# Tuning a two-helix minibinder against a Bacillus SMI1/KNR4 protein

The starting design is a 66-residue minibinder with two helices, rich in arginine and lysine. Its target is an SMI1/KNR4 family protein from Bacillus.

Target sequence: MRNFWEATEEDPYKLDSVTEEMIKHTENRLNIILPESYKKLILEQNGGMINYNAFPTTVQNSWAEDHIEFDYLLGLGEDPGILDSSYLIKEWDLPENVLLIHGDGHTWVAMDYRETNSNPSIHYFDVEVDQDFKLAKSFDEFLSKLYTHHYDMDTEIANNEDSEIQNASLSNSESITSKEVATILKEKNPLDIYRVAYSPIKDTDDLEWVINQIKESSYILNEEQAFELADLLMTLATTYDNHIKTTILKDRIDEIVANLSKQKNEDVDNILTQIKDFL

Starting design: MKTRRELAIMLGKLRYENRILKKLKKKLKEMGNSEANRKARRIVYKGLYNVRKKQRQVRRAIRRIR

In silico complex, binder last:
């Protein structure tokens, strides 16, 4: 499967690397044999977003008349991961003896071990309408039929705006003063750092001042603070890229990146790579 | 059509929301199995999925403006 894994920042489904030993231990613990193609994929990358987003169906479902969404593959892990399956089965009243490889809390895709301990078929579940049907006779067939369905971006964004949680978090009264920026970056409360993105930056001098505050904050911090500063820096870099391409601001950003990389944290490093690739 | 700045701000809000939901998910998993708690955990699970999906859509939009 060439270019199966999508290169993306902040991949919430990408887990720490696995070894053949860890996979074999899991197979023994669960008394199952994972598909060889699945094992090869997770040895390359242990879960994550994929370069496809759909699987064709002949059965109408809550996604479409002729396909389901499938845009990430769960790796070997507890949360997220296929080892979370026993918990999710109980939580969502799903069939026993399946390993969940994708799910949104409404619809689910699984390796079906209900009648076998090897070579599972791939199944789709929709708990709200009691759908349970086979997608493919094997994981190899499942992989071979994944494709990219082209969605209208405006429609997709609109469909996600009605969440209760989304509404509670989308306050737009977050304009802040320079004094507040300095306080946030001095105290480094991880829950507040994102607010620096709402600084009223009108020119290069304003941006330079904010970047210098971030630099001063980056010398001493913990992993959570480093993540939030990296996220903030990515936001500023994408917002003000035409100002940042000046030599002096680029050098300061490189220093911040170096400071944040000292955490040796994969999530931080993924953002730092994106910053370097964007600039 | 959204500007690069608007998309960057949206992405920042989504990153924050994702972190809060992750913390809430962890806290709720430590609580008991009452119907109310189970419903709350399901809402947070669906919320995390939706936030992560929207982050991907916004990042794609940013790349297209480039």

Helix 1 lies along the target's later helices, meeting Tyr194, Tyr198 and the acidic Glu224, Glu228 and Asp231. Helix 2 crosses the target's Glu91, Trp92 and the loop around Asp104. Every structure and binding effect here comes from computer prediction, not measurement.

## Y45T and R63Y

On helix 2, the binder's Tyr45 nestles among target residues Leu88, Trp92, Asp104, Gly105 and Trp108, while Arg63 only grazes the target's Glu6. Swap in Y45T and R63Y, and the binder is predicted to end up much weaker.

No reliable pose emerges. Threonine is probably too small to replace the ring, though R63Y may contribute. The starting design remains the running best.

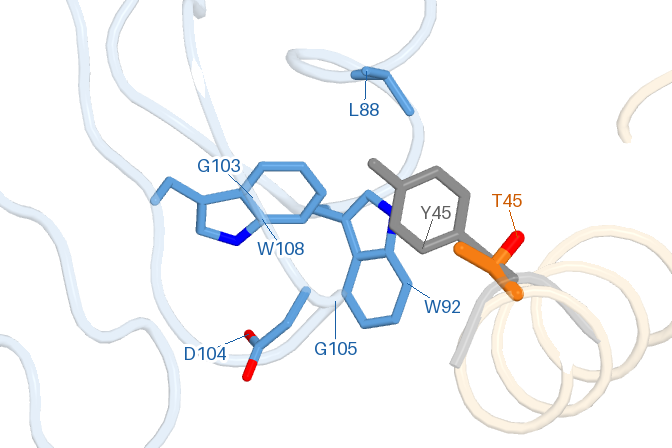
Y45T, overlaid on the earlier pose near target Leu88, Trp92 and Trp108, with the old side chain gray, the new one orange and target residues blue. The close-ups each come from a single predicted structure, whose polar contacts are dashed; the text goes by what most predictions agree on, which may be fewer bonds.

## Y49Q and R56V

Also on helix 2, Tyr49 rests on the target's Tyr72 and Asp104, and Arg56 touches target Met49 and forms a salt bridge with Asp71. Where Y49Q and R56V are made, predicted affinity climbs sharply.

Gln49 stays against Asp104 and hydrogen-bonds to target Tyr13, while Val56 sits on target Pro12 and Met49. Smaller side chains may let the helix settle better, though neither replacement can claim the credit alone. This mutant becomes the running best.

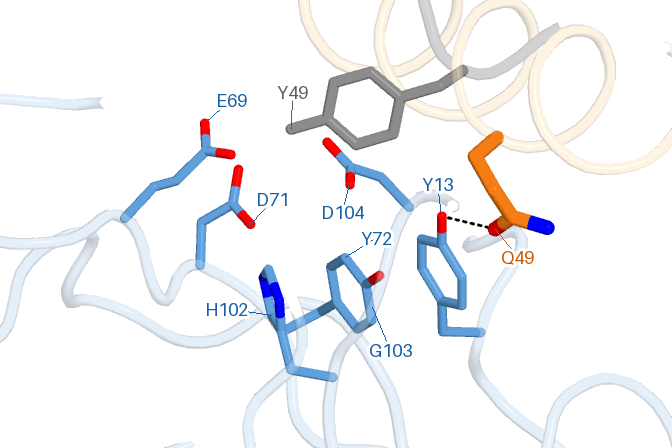
Y49Q beside target Tyr13, Tyr72 and Asp104.

## K22N and Q49L

Lys22, on helix 1, pairs with the target's Asp267, and Gln49 has its new bond to target Tyr13. Think of K22N with Q49L as a major downgrade to predicted binding.

The model cannot place this mutant with confidence. Asparagine lacks lysine's charge and leucine cannot hydrogen-bond through its side chain, so either loss could matter.

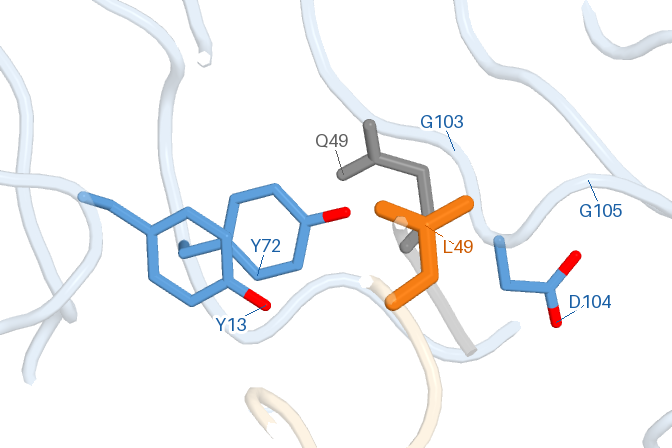
Q49L near target Tyr13 and Asp104.

## R41V and Y45E

Arg41, on helix 2, forms a salt bridge with the target's Glu91. Tyr45 fills its aromatic pocket and bonds to the backbone of target Gly103. The R41V and Y45E mutant is one to drop, with far worse predicted binding.

Its position on the target is uncertain. Valine cannot keep the salt bridge, and glutamate would likely be unwelcome between hydrophobic side chains and target Asp104.

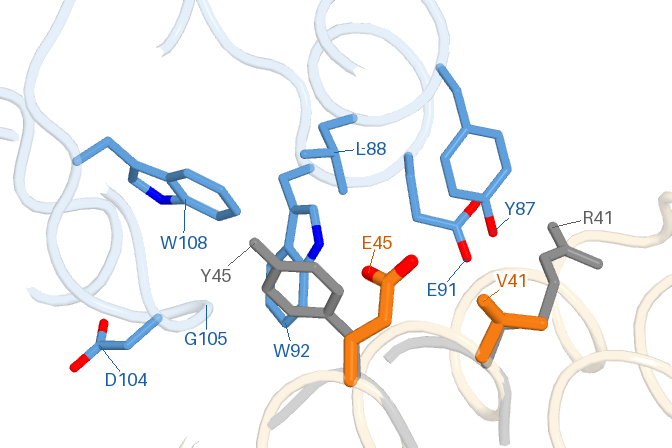
Y45E and R41V, overlaid on the earlier pose near target Glu91, Trp92 and Asp104.

## K2Q and R15Y

Lys2, in the opening loop, brushes the target's Ile157, Asp162 and Gln166. Arg15, on helix 1, bridges target Glu10 and Asp231 and touches Ile271. Introduced into the running best, K2Q and R15Y produce a large loss in computed binding.

No convincing complex forms. R15Y is the likelier cause, since a neutral ring cannot balance those acids.

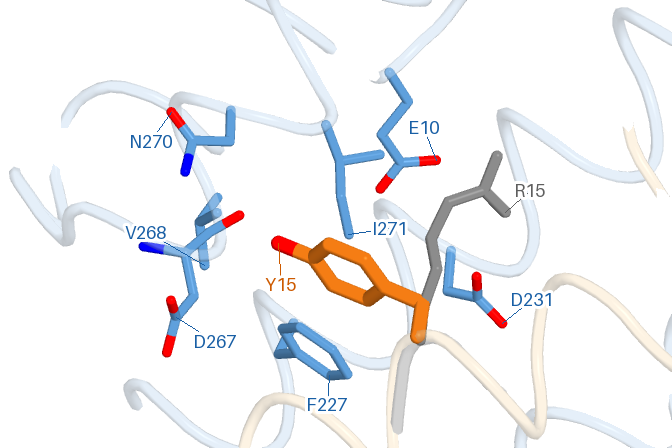
R15Y, overlaid on the earlier pose near target Glu10, Asp231 and Ile271.

## R38D and Q49M

Arg38, on helix 2, bonds to the target's backbone at Lys90 and Glu91 and pairs with Asp93. Gln49 contacts target Tyr13 and Asp104. Swap in R38D and Q49M, and the modelled binder ends up far weaker.

The pose is unresolved. Aspartate would face an acidic patch, and methionine gives up the polar amide.

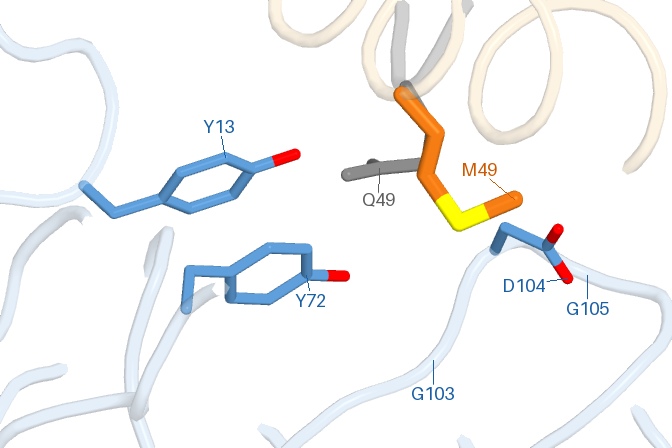
Q49M, overlaid on the earlier pose near target Tyr13 and Asp104.

## Y45H and Q49M

Tyr45 and Gln49 lie one turn apart, both against the target's Asp104. Where Y45H and Q49M are made, predicted affinity falls steeply.

The binder shifts. His45 keeps target Leu88 and Trp92 but loses the Gly103–Gly105 loop and Trp108, while Met49 keeps Asp104 without bonding to Tyr13. The smaller ring seems to fill only part of the pocket.

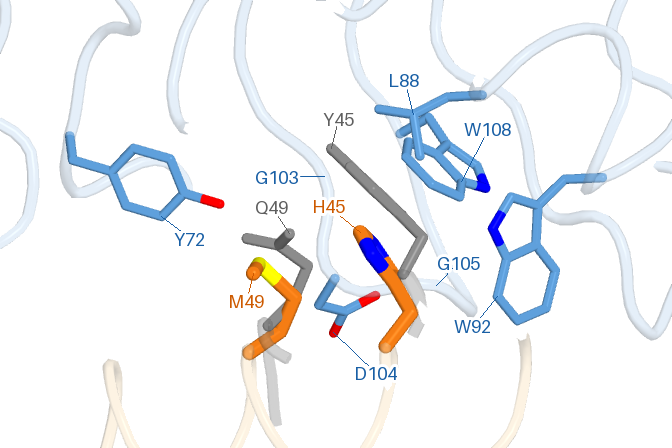
Y45H and Q49M near target Leu88, Trp92 and Asp104.

## Y16K and R38N

Tyr16, on helix 1, now leans on the target's Glu228, while Arg38 grips target Glu91 and Asp93. Think of Y16K with R38N as a severe downgrade to expected binding.

In the shifted pose, Lys16 finds no lasting partner and Asn38 only skims Glu91. Both helices lose a foothold, which may explain the size of the loss.

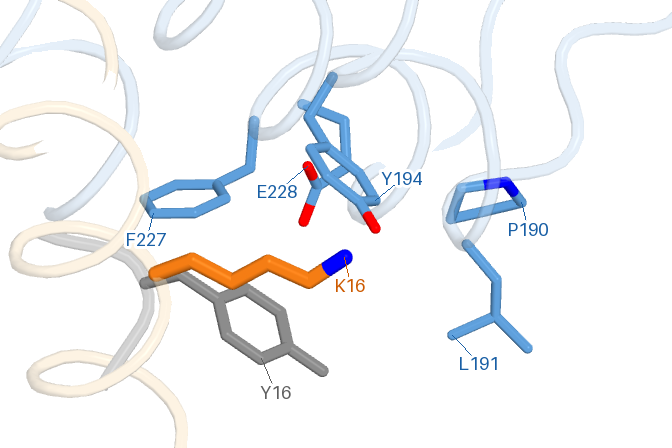
Y16K near target Tyr194 and Glu228.

## R5Y and R59H

Arg5, on helix 1, bonds to the target's backbone from Ala197 to Ser199. Arg59, on helix 2, bonds to the backbone of target Glu9 and Glu10 and forms a salt bridge with Glu10. The R5Y and R59H mutant brings no real gain or loss in predicted binding.

The pose moves, leaving Tyr5 in faint contact with target Thr239 and Tyr240. His59 still hydrogen-bonds to Glu9 and Glu10. Neither arginine appears indispensable, but the running best stays.

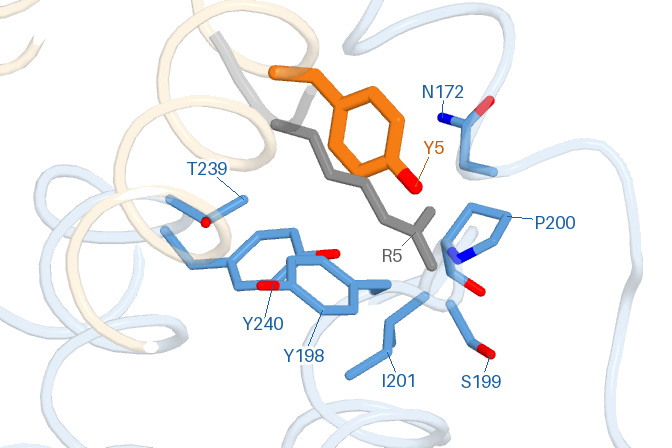
R5Y near target Tyr198, Thr239 and Tyr240.

## R4E and R63N

Arg4, on helix 1, touches the target's Thr238 and pairs with Asp241, and Arg63 now pairs with target Glu6. Introduced into the running best, R4E and R63N produce a heavy loss in modelled binding.

No dependable pose is found. Neither salt bridge can survive, and Glu4 would probably repel Asp241.

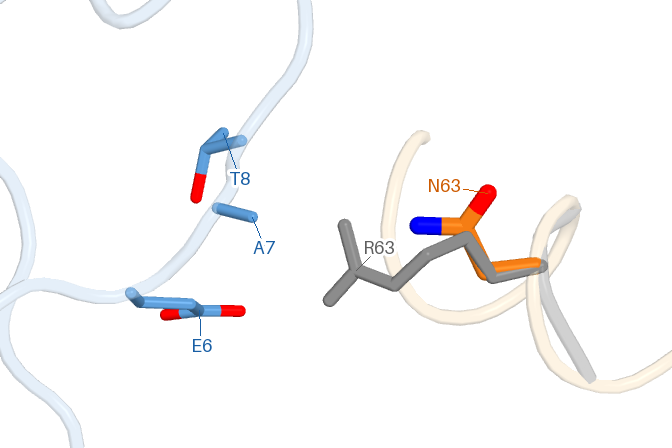
R63N, overlaid on the earlier pose near target Glu6.

## K13E and Y16R

On helix 1, Lys13 lies against the target's Tyr194, and Tyr16 against target Glu228. Swap in K13E and Y16R, and the prediction is a stronger binder.

Glu13 keeps Tyr194 and adds a hydrogen bond to target Tyr198. Arg16 rests on Tyr194 and forms a salt bridge with Glu228. Lysine found no such hold earlier, so arginine's reach or its new neighbor may matter. Both replacements enter the running best.

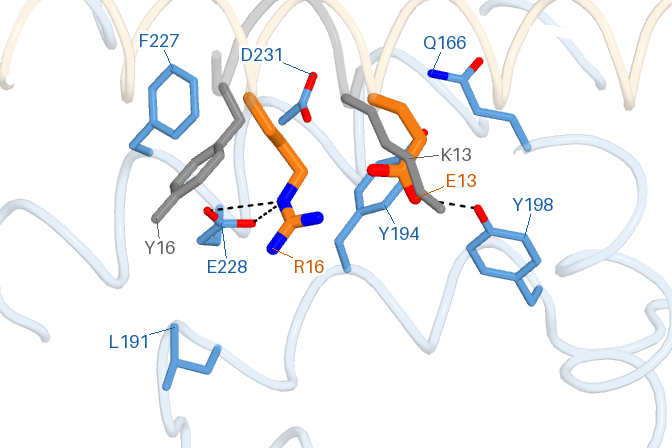
Y16R and K13E near target Tyr194, Tyr198 and Glu228.

## R5V, R15E and K23M

Along helix 1, Arg5 bonds to the backbone of target Tyr198, Arg15 bridges target Glu10 and Asp231, and Lys23 pairs with target Glu224. Where R5V, R15E and K23M are made, computed affinity plunges.

The mutant has no trustworthy pose. Placing Glu15 between acids looks most damaging, although the other lost charges could add to it.

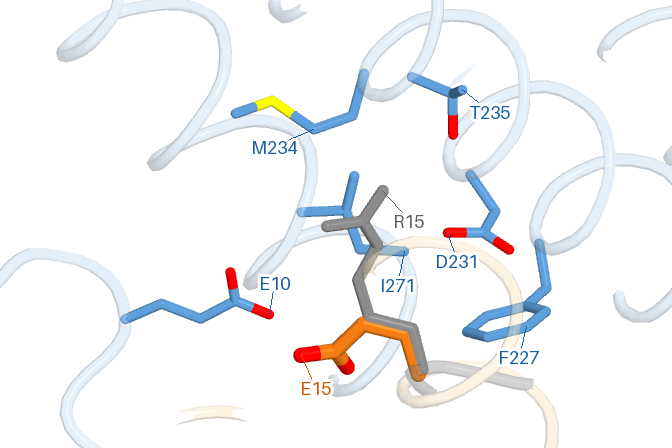
R15E, overlaid on the earlier pose near target Glu10 and Asp231.

## R5D and K23R

Arg5 contacts the target's Tyr198 and Thr239, and Lys23 holds target Glu224. Think of R5D with K23R as a big downgrade to predicted binding.

The model settles on no clear complex. K23R preserves charge, so suspicion falls on Asp5, which would face backbone carbonyls on an already acidic target.

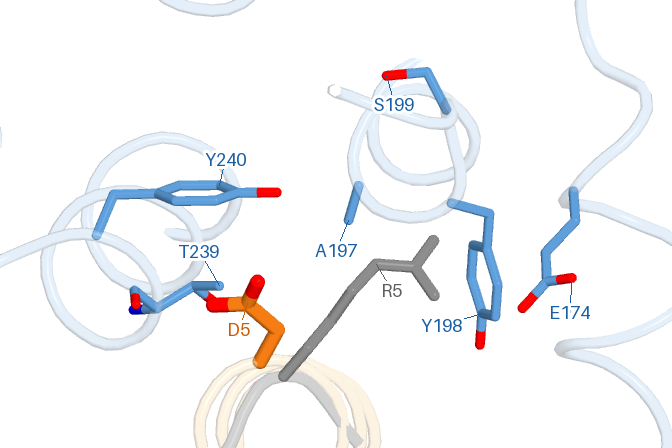
R5D, overlaid on the earlier pose near target Tyr198 and Thr239.

## I9L and R16Y

Ile9, on helix 1, fits against the target's Leu170, Ala197 and Tyr198, and Arg16 pairs with target Glu228. The I9L and R16Y mutant is a drop, predicted to bind worse.

Leu9 touches target Thr235 instead, and Tyr16 trades the salt bridge for contacts with target Pro190 and Tyr194. Either change of partners could be responsible.

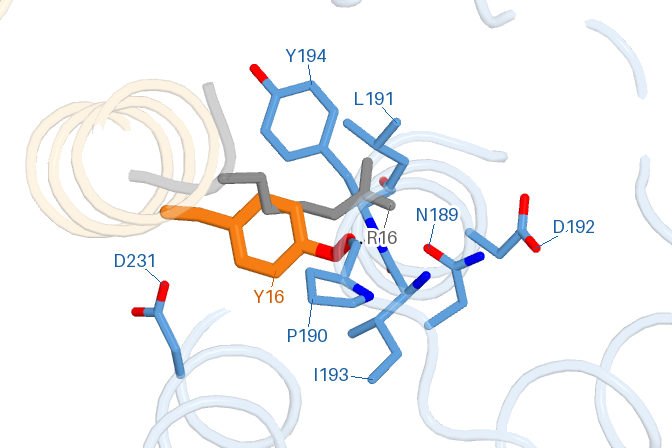
R16Y near target Pro190 and Tyr194.

## R41K and K54M

On helix 2, Arg41 pairs with the target's Glu91, and Lys54 with target Asp162. Introduced into the running best, R41K and K54M produce a large loss in expected binding.

Lys41 keeps its salt bridge, but Met54 has no stable contact. The binder shifts, and its Arg38 and Arg42 no longer rest against Glu91. These changes do not fully explain so large a fall.

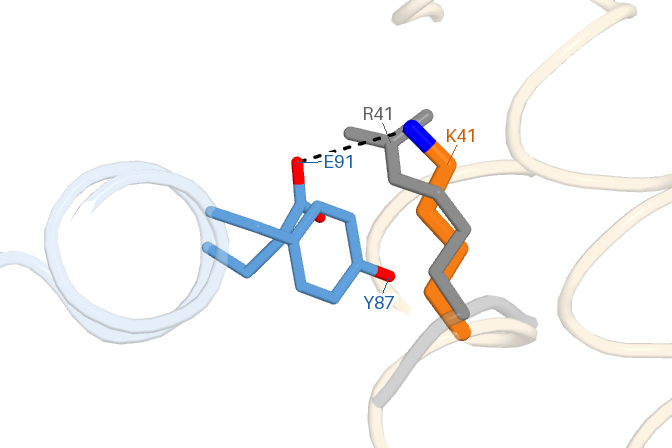
R41K near target Tyr87 and Glu91.

## R16V and Y45H

Arg16 spans the target's Tyr194 and Glu228, and Tyr45 occupies the pocket at target Trp92 and Trp108. Swap in R16V and Y45H, and the binder is predicted to be much weaker.

No credible pose results. Valine cannot form the salt bridge, and histidine probably underfills the pocket again.

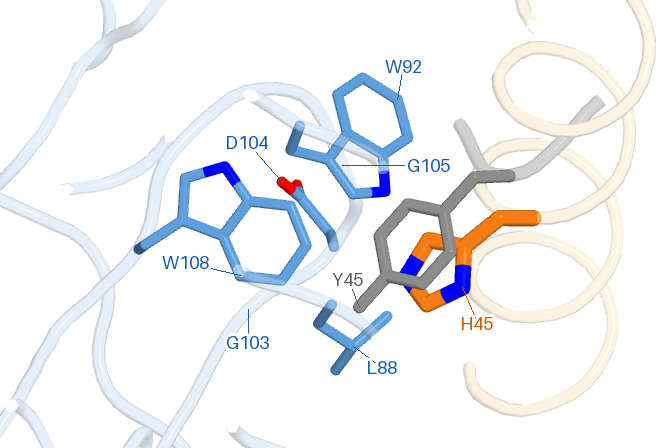
Y45H near target Leu88, Trp92 and Trp108.

## R42N, K46R and R59S

On helix 2, Arg42 contacts the target's Glu91, Trp92 and Asp93. Lys46 touches target Trp92 and Gly105 and pairs with Glu128, while Arg59 holds target Glu9 and Glu10. Where R42N, K46R and R59S are made, predicted affinity climbs.

Asn42 keeps only Trp92, and Ser59 retains the bonds to the target backbone. Arg46 keeps lysine's partners, adds target His106 and bonds to the Gly105 backbone. That may outweigh the lost salt bridges, though the replacements are not tested separately. All three carry forward.

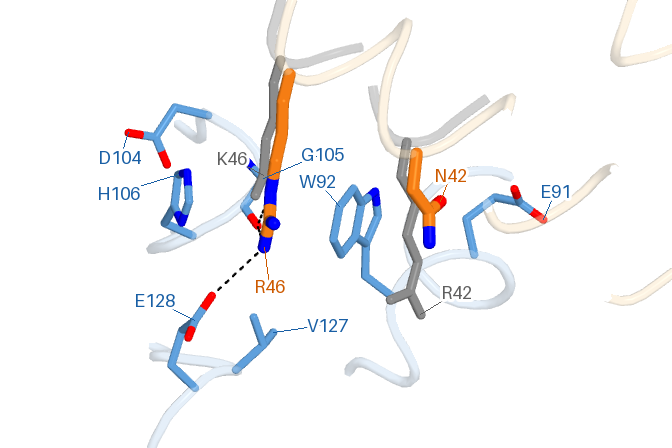
K46R and R42N near target Trp92, Gly105, His106 and Glu128.

## What this target wants from a binder

The best design overall combines K13E, Y16R, R42N, K46R, Y49Q, R56V and R59S. It has a confidently modelled interface and is predicted to bind far better than the start.

Final design: MKTRRELAIMLGELRRENRILKKLKKKLKEMGNSEANRKARNIVYRGLQNVRKKQVQVSRAIRRIR

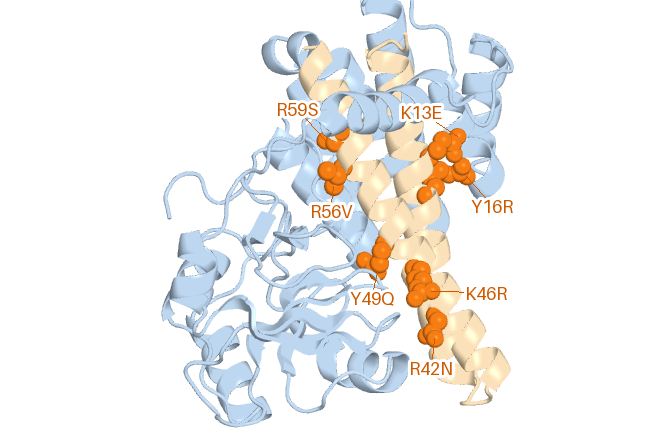
The final complex, with the target pale blue, the binder pale orange and changed side chains as orange spheres.

Every mutant changes several positions, so these lessons are inferences. On helix 1, the predictions favor arginines at 4, 15 and 16, facing target Asp241, Asp231 and Glu228, with Ile9 and Glu13 against target Tyr198.

On helix 2, they favor tyrosine's large ring at 45, in the pocket at target Trp92 and Trp108, and arginines at 38, 41 and 46 for the surrounding acids. Glutamine at 49 and compact valine at 56 do well together, although Gln49's bond to target Tyr13 is gone in the final model. Positions 42 and 59 can do without a charge.

The predictions disfavor shrinking Tyr45, putting leucine or methionine at 49, and placing acids at 4, 5, 15 or 38. An acid can suit a site that offers a hydrogen-bond donor, as Glu13 suggests, but positive charge is generally favored where the binder faces the target's carboxylates.